The target was a putative zinc ribbon domain-containing protein from Methanococcoides, possibly a single domain of it.

Target sequence: MDMKEFEGMVFCQSCGMPLGKDEDFGTNADGIKNDEYCLYCYQTGKFTQPDITLEEMIEQTSKAIDKEGVMSLEEAKELSQQNIPKLKRWK

Starting nanobody, numbered sequentially along the chain: EVQLVESGGGLVQTGGSLRLSCTASGSLSHLYIAGWYRQVPGTQYELVAGIRGKDDTDYEDSVKGRFTISRDNAKNTLYLQMNSLKPEDTGMYYCAGGDLRTQQPSWGQGTQVTVSS

In silico complex, binder last:
């Protein structure tokens, strides 16, 4: 796991998940790593789910956090509801 | 706002063991990705071991099989068990993580590990 001090602690500006490895980052149209979005949200210069709503993103991210087993689904949903609306994509 | 404090470092001979602890002032469960980094003075930080979620662990190749990362969310503590230590493991060890609540990184102040020949 290649976590840089500042840049390795980037949080995806679409889903809010932390990005620890270079392969976790999305790609720009030219194939270069995008520094703001993860690979699941952003590929080749475009959002992978361009029509997803804010509410759908909150639910999707909450389920992903829950699946990792670090906290309950209810706690994951509270954090996602608090944080995802503040991200660059949703402002 | 999660503050991290490391402990358990010290001087140990080659082949010895140490257990590092990192205690969080807030809820460790909010650190979705967390890990241990080390630095030899004058060099860049390198990841030693990381944990994603509850138990998805990863290790730098040079420590695989010798080091074990674990987390105990009930005690708000991240651990690094270091076995079969070598002089090249010498360095300042930091715990760090990404806090889902604040969406900011957190770092500890470090604990020194020195492995003598």

All structures and binding outcomes here were computed predictions, not laboratory measurements.

The first candidate, R101Q in CDR3, made no real difference to the calculation, so the starting design remained the reference. Glutamine lay against target L79 as arginine had, and added a backbone hydrogen bond to target N83, while nanobody Y45 reached target M3. The positive charge appeared dispensable.

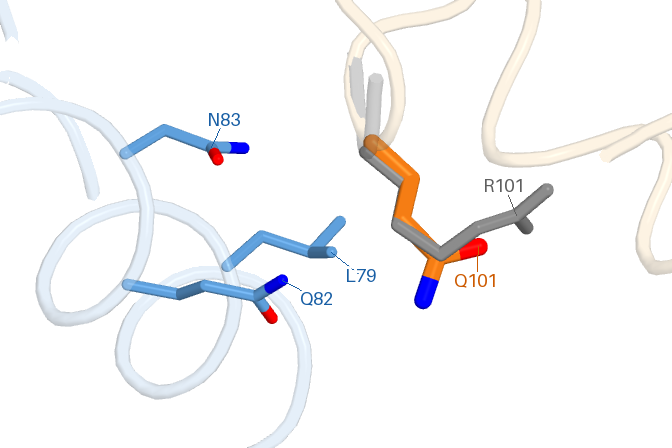
Close-up of R101Q near target L79, Q82 and N83, with the old side chain gray, the new one orange and target residues blue. In every panel, a dashed line is a polar contact in that particular model; a bond that most other predictions lack is treated as absent in the text.

R101L also came out level with the reference. Leucine covered target Q82 as well as L79, and nanobody H30 and L100 joined in against that same leucine, but H30 lost its hydrogen bond to target E75. The extra nonpolar contact brought no net gain.

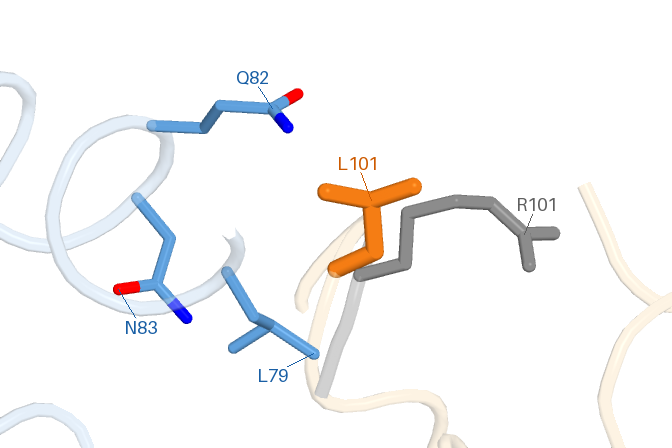
R101L beside target L79, Q82 and N83.

D99Q, in CDR3, was strongly disfavored by the calculation. The aspartate had only grazed target F11, yet with glutamine the complex could not be placed reliably. Its contacts did not explain this, though it may have helped shape the loop.

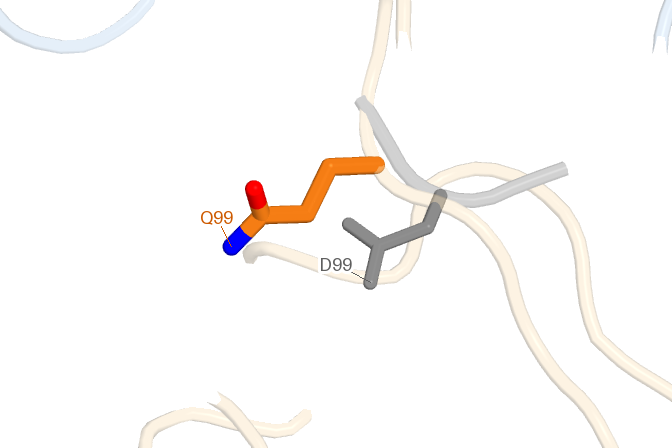
D99Q, with no target residue near enough to be drawn.

The calculation was indifferent to L100M in CDR3. Methionine kept leucine's contact with target P18 and its backbone hydrogen bond to target N83, and also reached target I65. However, the pose shifted, and nanobody K54 lost its backbone hydrogen bond to target E68.

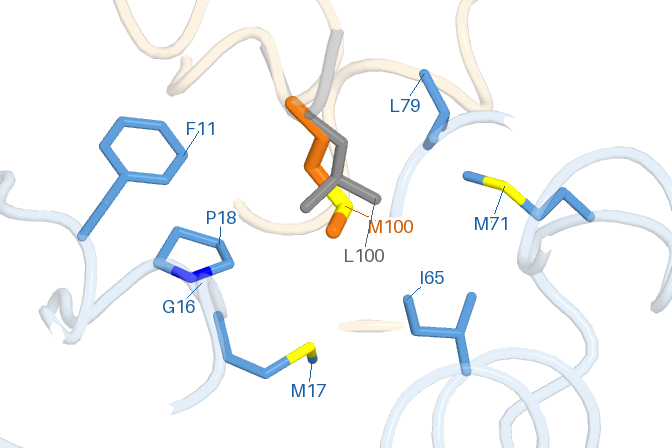
L100M among target F11, G16, M17, P18, I65, M71 and L79.

R101S was neither favored nor disfavored. The short serine gave up arginine's packing against target L79 and merely brushed that residue and N83, suggesting that the packing had contributed little.

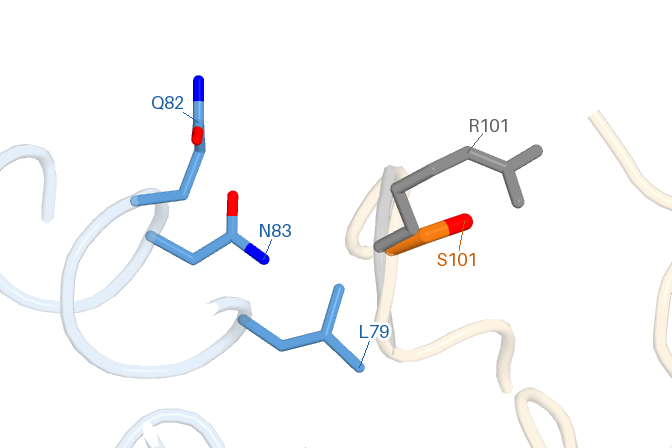
R101S with target L79, Q82 and N83.

K54R, in CDR2, left the prediction about where it was. Lysine had made a backbone-to-backbone hydrogen bond with target E68, whereas arginine only skimmed target E68, G69 and V70. Nanobody H30 lost its bond to target E75, and nanobody D58 its salt bridge to target K21, at no evident cost.

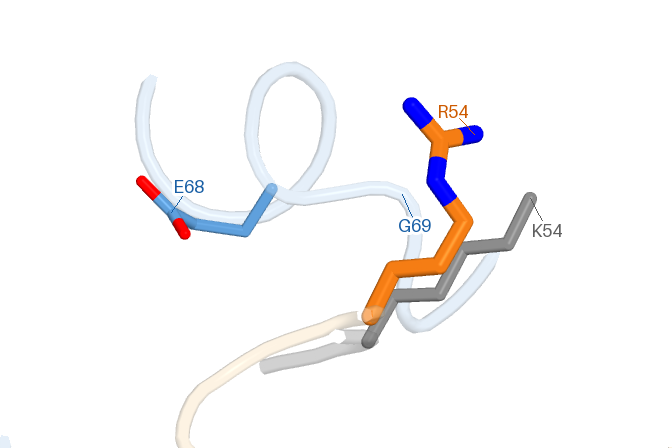
K54R next to target E68 and G69.

G53N, also in CDR2, was a draw. Glycine had sat at the fringe of target E68 and V70, and asparagine hydrogen-bonded to that glutamate. This may simply have been a trade, since the bonds from nanobody K54 to target E68 and nanobody H30 to target E75 disappeared.

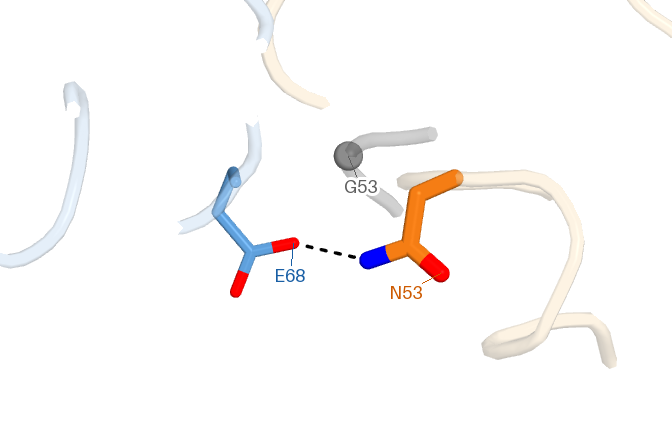
G53N near target E68, with the old binder laid onto the new pose.

Y32L, in CDR1, was favored by the calculation and became the reference. Tyrosine had rested on target M17, P18 and E68, and leucine kept all of these while adding target V70. The pose shifted, bringing nanobody I33 against target L19. Nanobody R52 exchanged its salt bridge with target D24 for one with E68 and gained a hydrogen bond to the backbone of target P18. A smaller, branched side chain probably fitted this largely nonpolar patch better than the ring, letting its neighbors settle in.

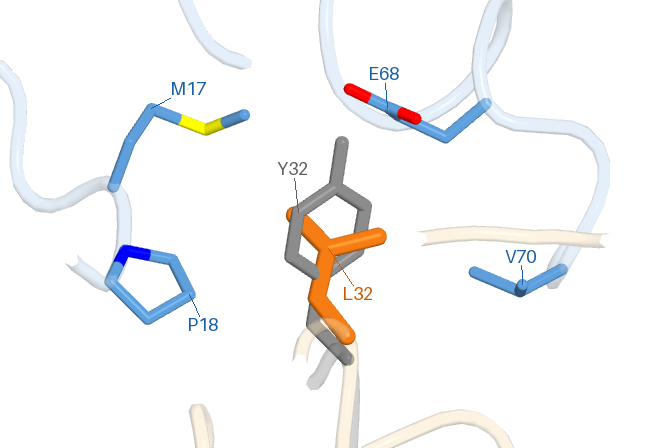
Y32L against target M17, P18, E68 and V70.

With S29N in CDR1, the calculation showed no preference. Serine had leaned on target V70, and asparagine did too, while also hydrogen-bonding to its backbone and touching target M71. These added contacts did not translate into better predicted binding.

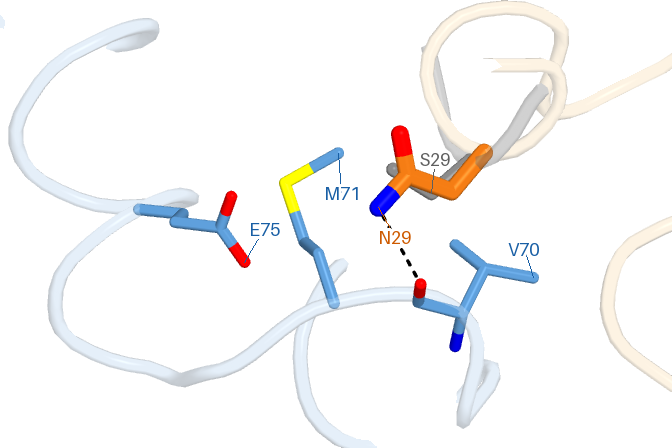
S29N alongside target V70, M71 and E75.

The calculation heavily disfavored G97I in CDR3. Isoleucine made no more than glycine's glancing contact with target M9. Meanwhile nanobody S29 left target V70, nanobody I33 left target L19, and nanobody R52 switched from target E68 back to D24. The bulk likely disturbed the nanobody's loops without offering the target a useful surface.

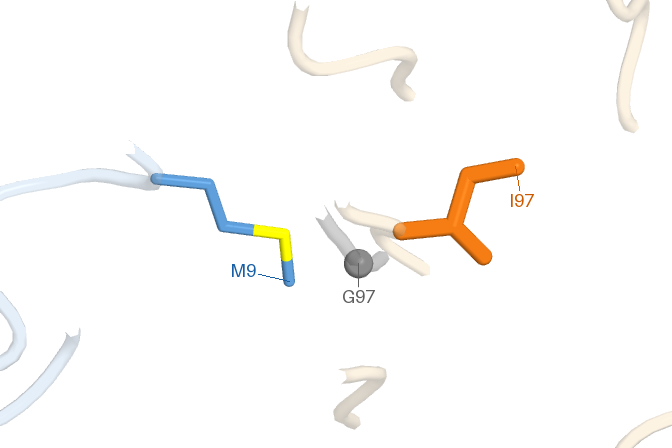
G97I near target M9.

G98V, one residue along, was strongly favored and replaced the reference, carrying Y32L with it. Glycine had hardly reached target M9 and F11, but valine nestled against both and against target F6. Nanobody I33 picked up target M3, and framework Y37 met target E5 with packing and a hydrogen bond. Contacts from nanobody L32, I33 and L100 to target M17, L19 and F11, respectively, were lost. Valine plausibly filled a hydrophobic gap and helped draw the target's N-terminal stretch onto the nanobody.

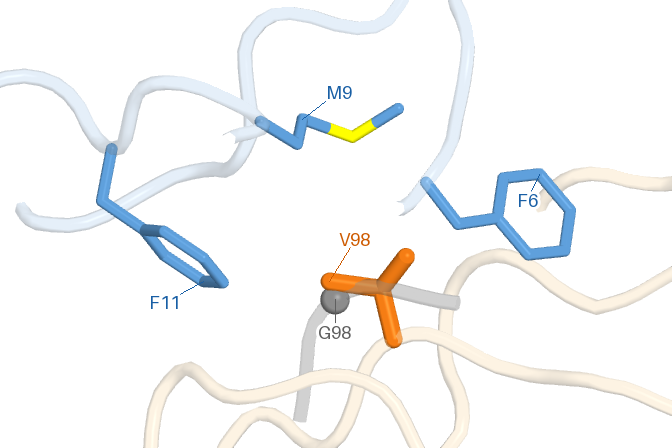
G98V with target F6, M9 and F11.

Q103I, in CDR3, was disfavored by a wide margin. Isoleucine lay against target F11 just as glutamine had, so the local contact did not account for the drop. Farther away, nanobody I33, R52 and D58 lost packing with target M3, E68 and M1, respectively, although nanobody W107 gained a hydrogen bond to target E7. Branching close to the backbone may have suited this loop poorly.

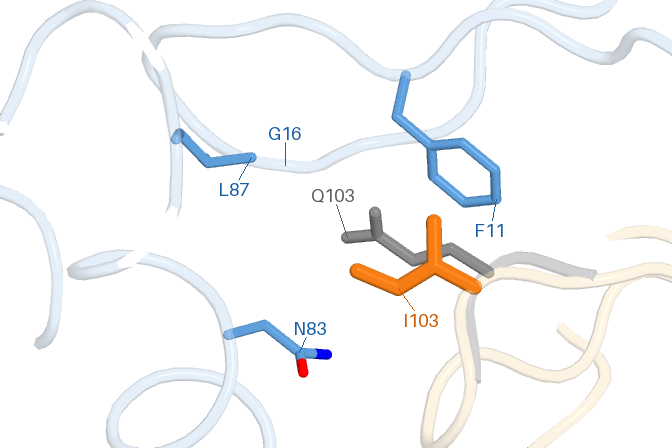
Q103I amid target F11, G16, N83 and L87.

K54T changed little in the calculation, and the reference stood. Threonine touched target G69 in place of the backbone hydrogen bond to target E68. As with arginine earlier, that bond seemed expendable.

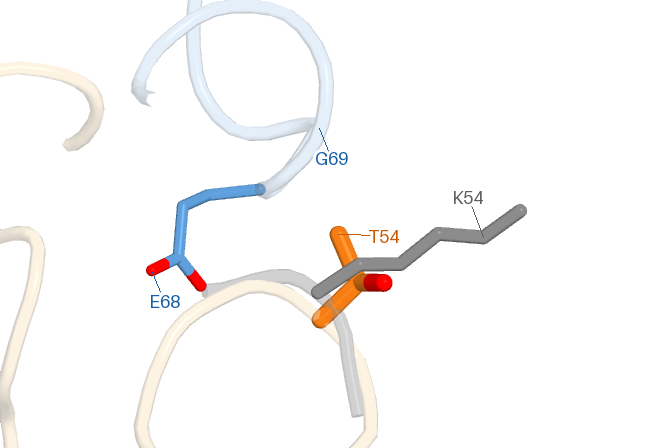
K54T beside target E68 and G69.

G35P, at the end of CDR1, was sharply disfavored. Proline pressed against target F6, which glycine had only brushed, and nanobody Y37 and Y45 gained contacts at the target's N-terminus. But nanobody I33 lost target M3 and F6, and nanobody L32 lost target V70. Proline also lacks a backbone NH and may have strained the strand.

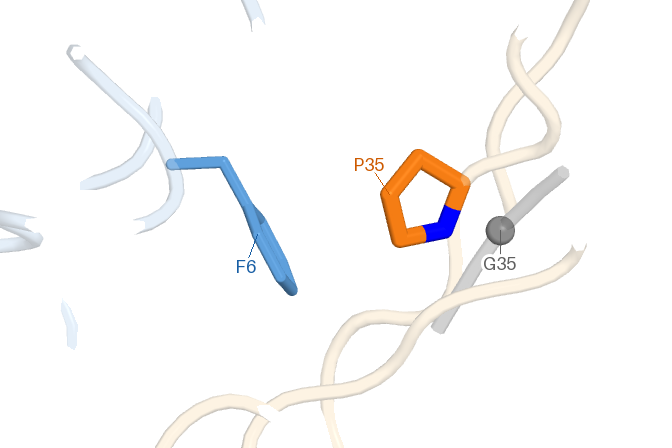
G35P next to target F6.

The calculation strongly disfavored G35Y too. Tyrosine contacted target F6 and M9, with nanobody W107 reaching target F6 and nanobody L32 regaining target M17, but nanobody I33 was parted from target M3, F6 and M9. Both replacements cost I33 its partners, suggesting that glycine left room the target needed.

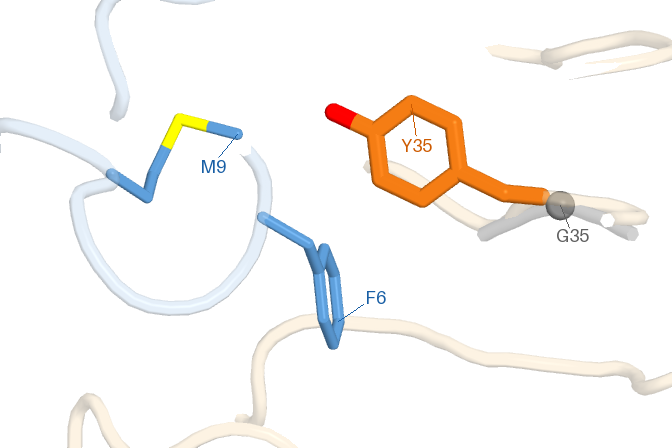
G35Y with target F6 and M9.

R52I, in CDR2, was disfavored by the calculation. In the current reference, arginine formed salt bridges with both target D24 and E68, lay along the latter, and hydrogen-bonded to the backbone of target P18. Isoleucine offered only contact with target M3, which nanobody I33 lost. Those acidic residues probably needed a long, positively charged partner.

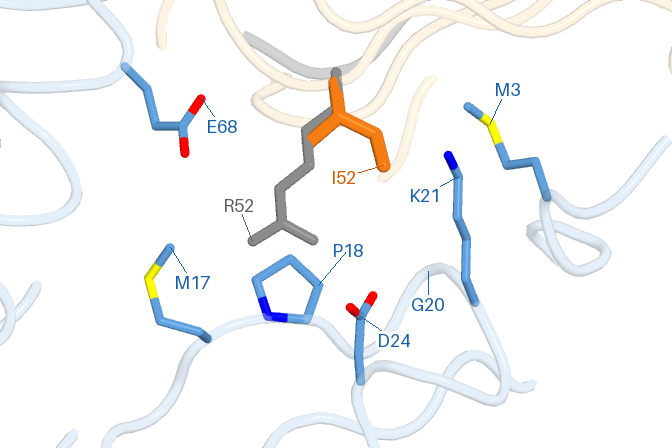
R52I among target M3, M17, P18, G20, K21, D24 and E68.

D56S, in CDR2, had no appreciable effect on the prediction. Aspartate had been only marginally in touch with target K21, and serine made no lasting target contact, consistent with a position outside the working interface.

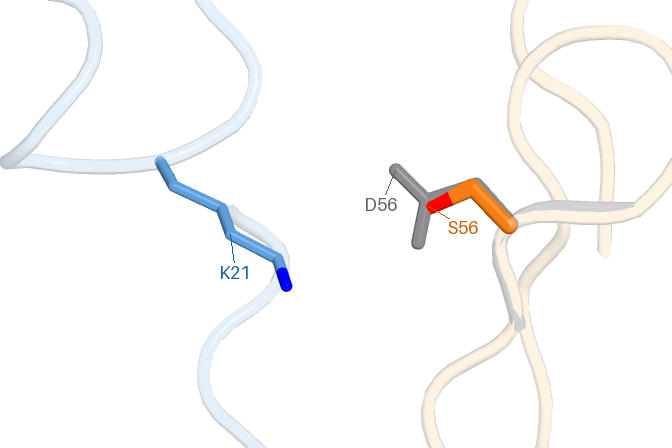
D56S near target K21.

G97F was strongly disfavored. Despite its size, phenylalanine only grazed target F6, as glycine now did. Nanobody I33 lost target M3, nanobody L100 lost target I65, and framework N73 lost its hydrogen bond to the backbone of target V70. As with isoleucine, the added bulk seemed to unsettle contacts elsewhere.

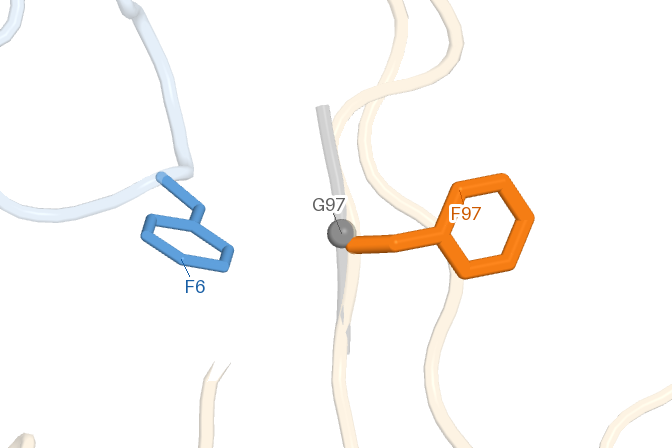
G97F beside target F6.

R101S, now tried on the Y32L/G98V reference, was again neutral in the calculation. Serine traded arginine's packing on target L79 for faint contact with target L79, Q82 and N83, while nanobody H30 moved against that leucine. The mutation was not kept.

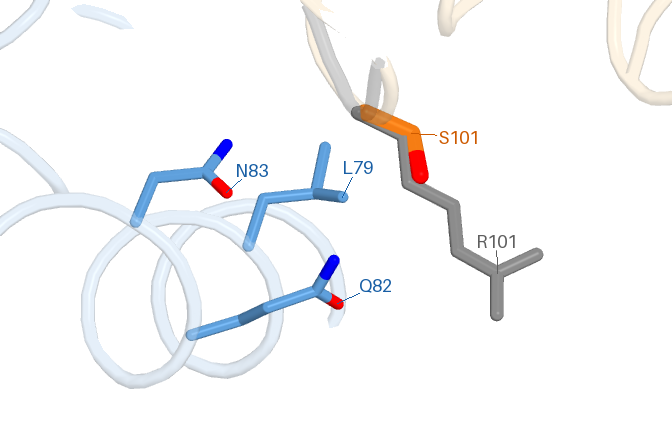
R101S near target L79, Q82 and N83.

The best design overall was Y32L/G98V, which the calculation strongly favored over the start and modelled with a confident interface.

Final sequence: EVQLVESGGGLVQTGGSLRLSCTASGSLSHLLIAGWYRQVPGTQYELVAGIRGKDDTDYEDSVKGRFTISRDNAKNTLYLQMNSLKPEDTGMYYCAGVDLRTQQPSWGQGTQVTVSS

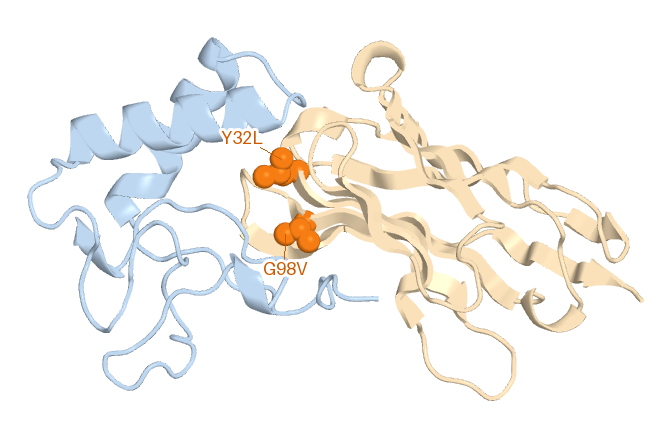
The whole final complex, with the target pale blue, the binder pale orange and side chains that differ from the start as orange spheres.

Against this target, the predictions favored compact hydrophobic side chains in the right places: leucine at nanobody position 32 for target P18, E68 and V70, and valine at 98 for target F6, M9 and F11. Around them, nanobody I33 covered target M3, F6, M9 and P18, while framework Y37 and L47 held the target's N-terminal stretch, though these residues were never varied. Nanobody position 100 accepted leucine or methionine against target P18, and position 52 did better with arginine, bridging target D24 and E68, than with isoleucine.

The predictions also favored keeping nanobody G35 and G97, where every larger residue tried fared much worse, and keeping D99 and Q103, although each was tested with only one replacement. Nanobody positions 29, 53, 54, 56 and 101 tolerated the mutations tried, but added hydrogen bonds or packing there earned nothing. The main thing to avoid was bulk that crowded the existing interface: a new contact with target F6 was favored from position 98 and disfavored from position 35, where it came at the expense of I33.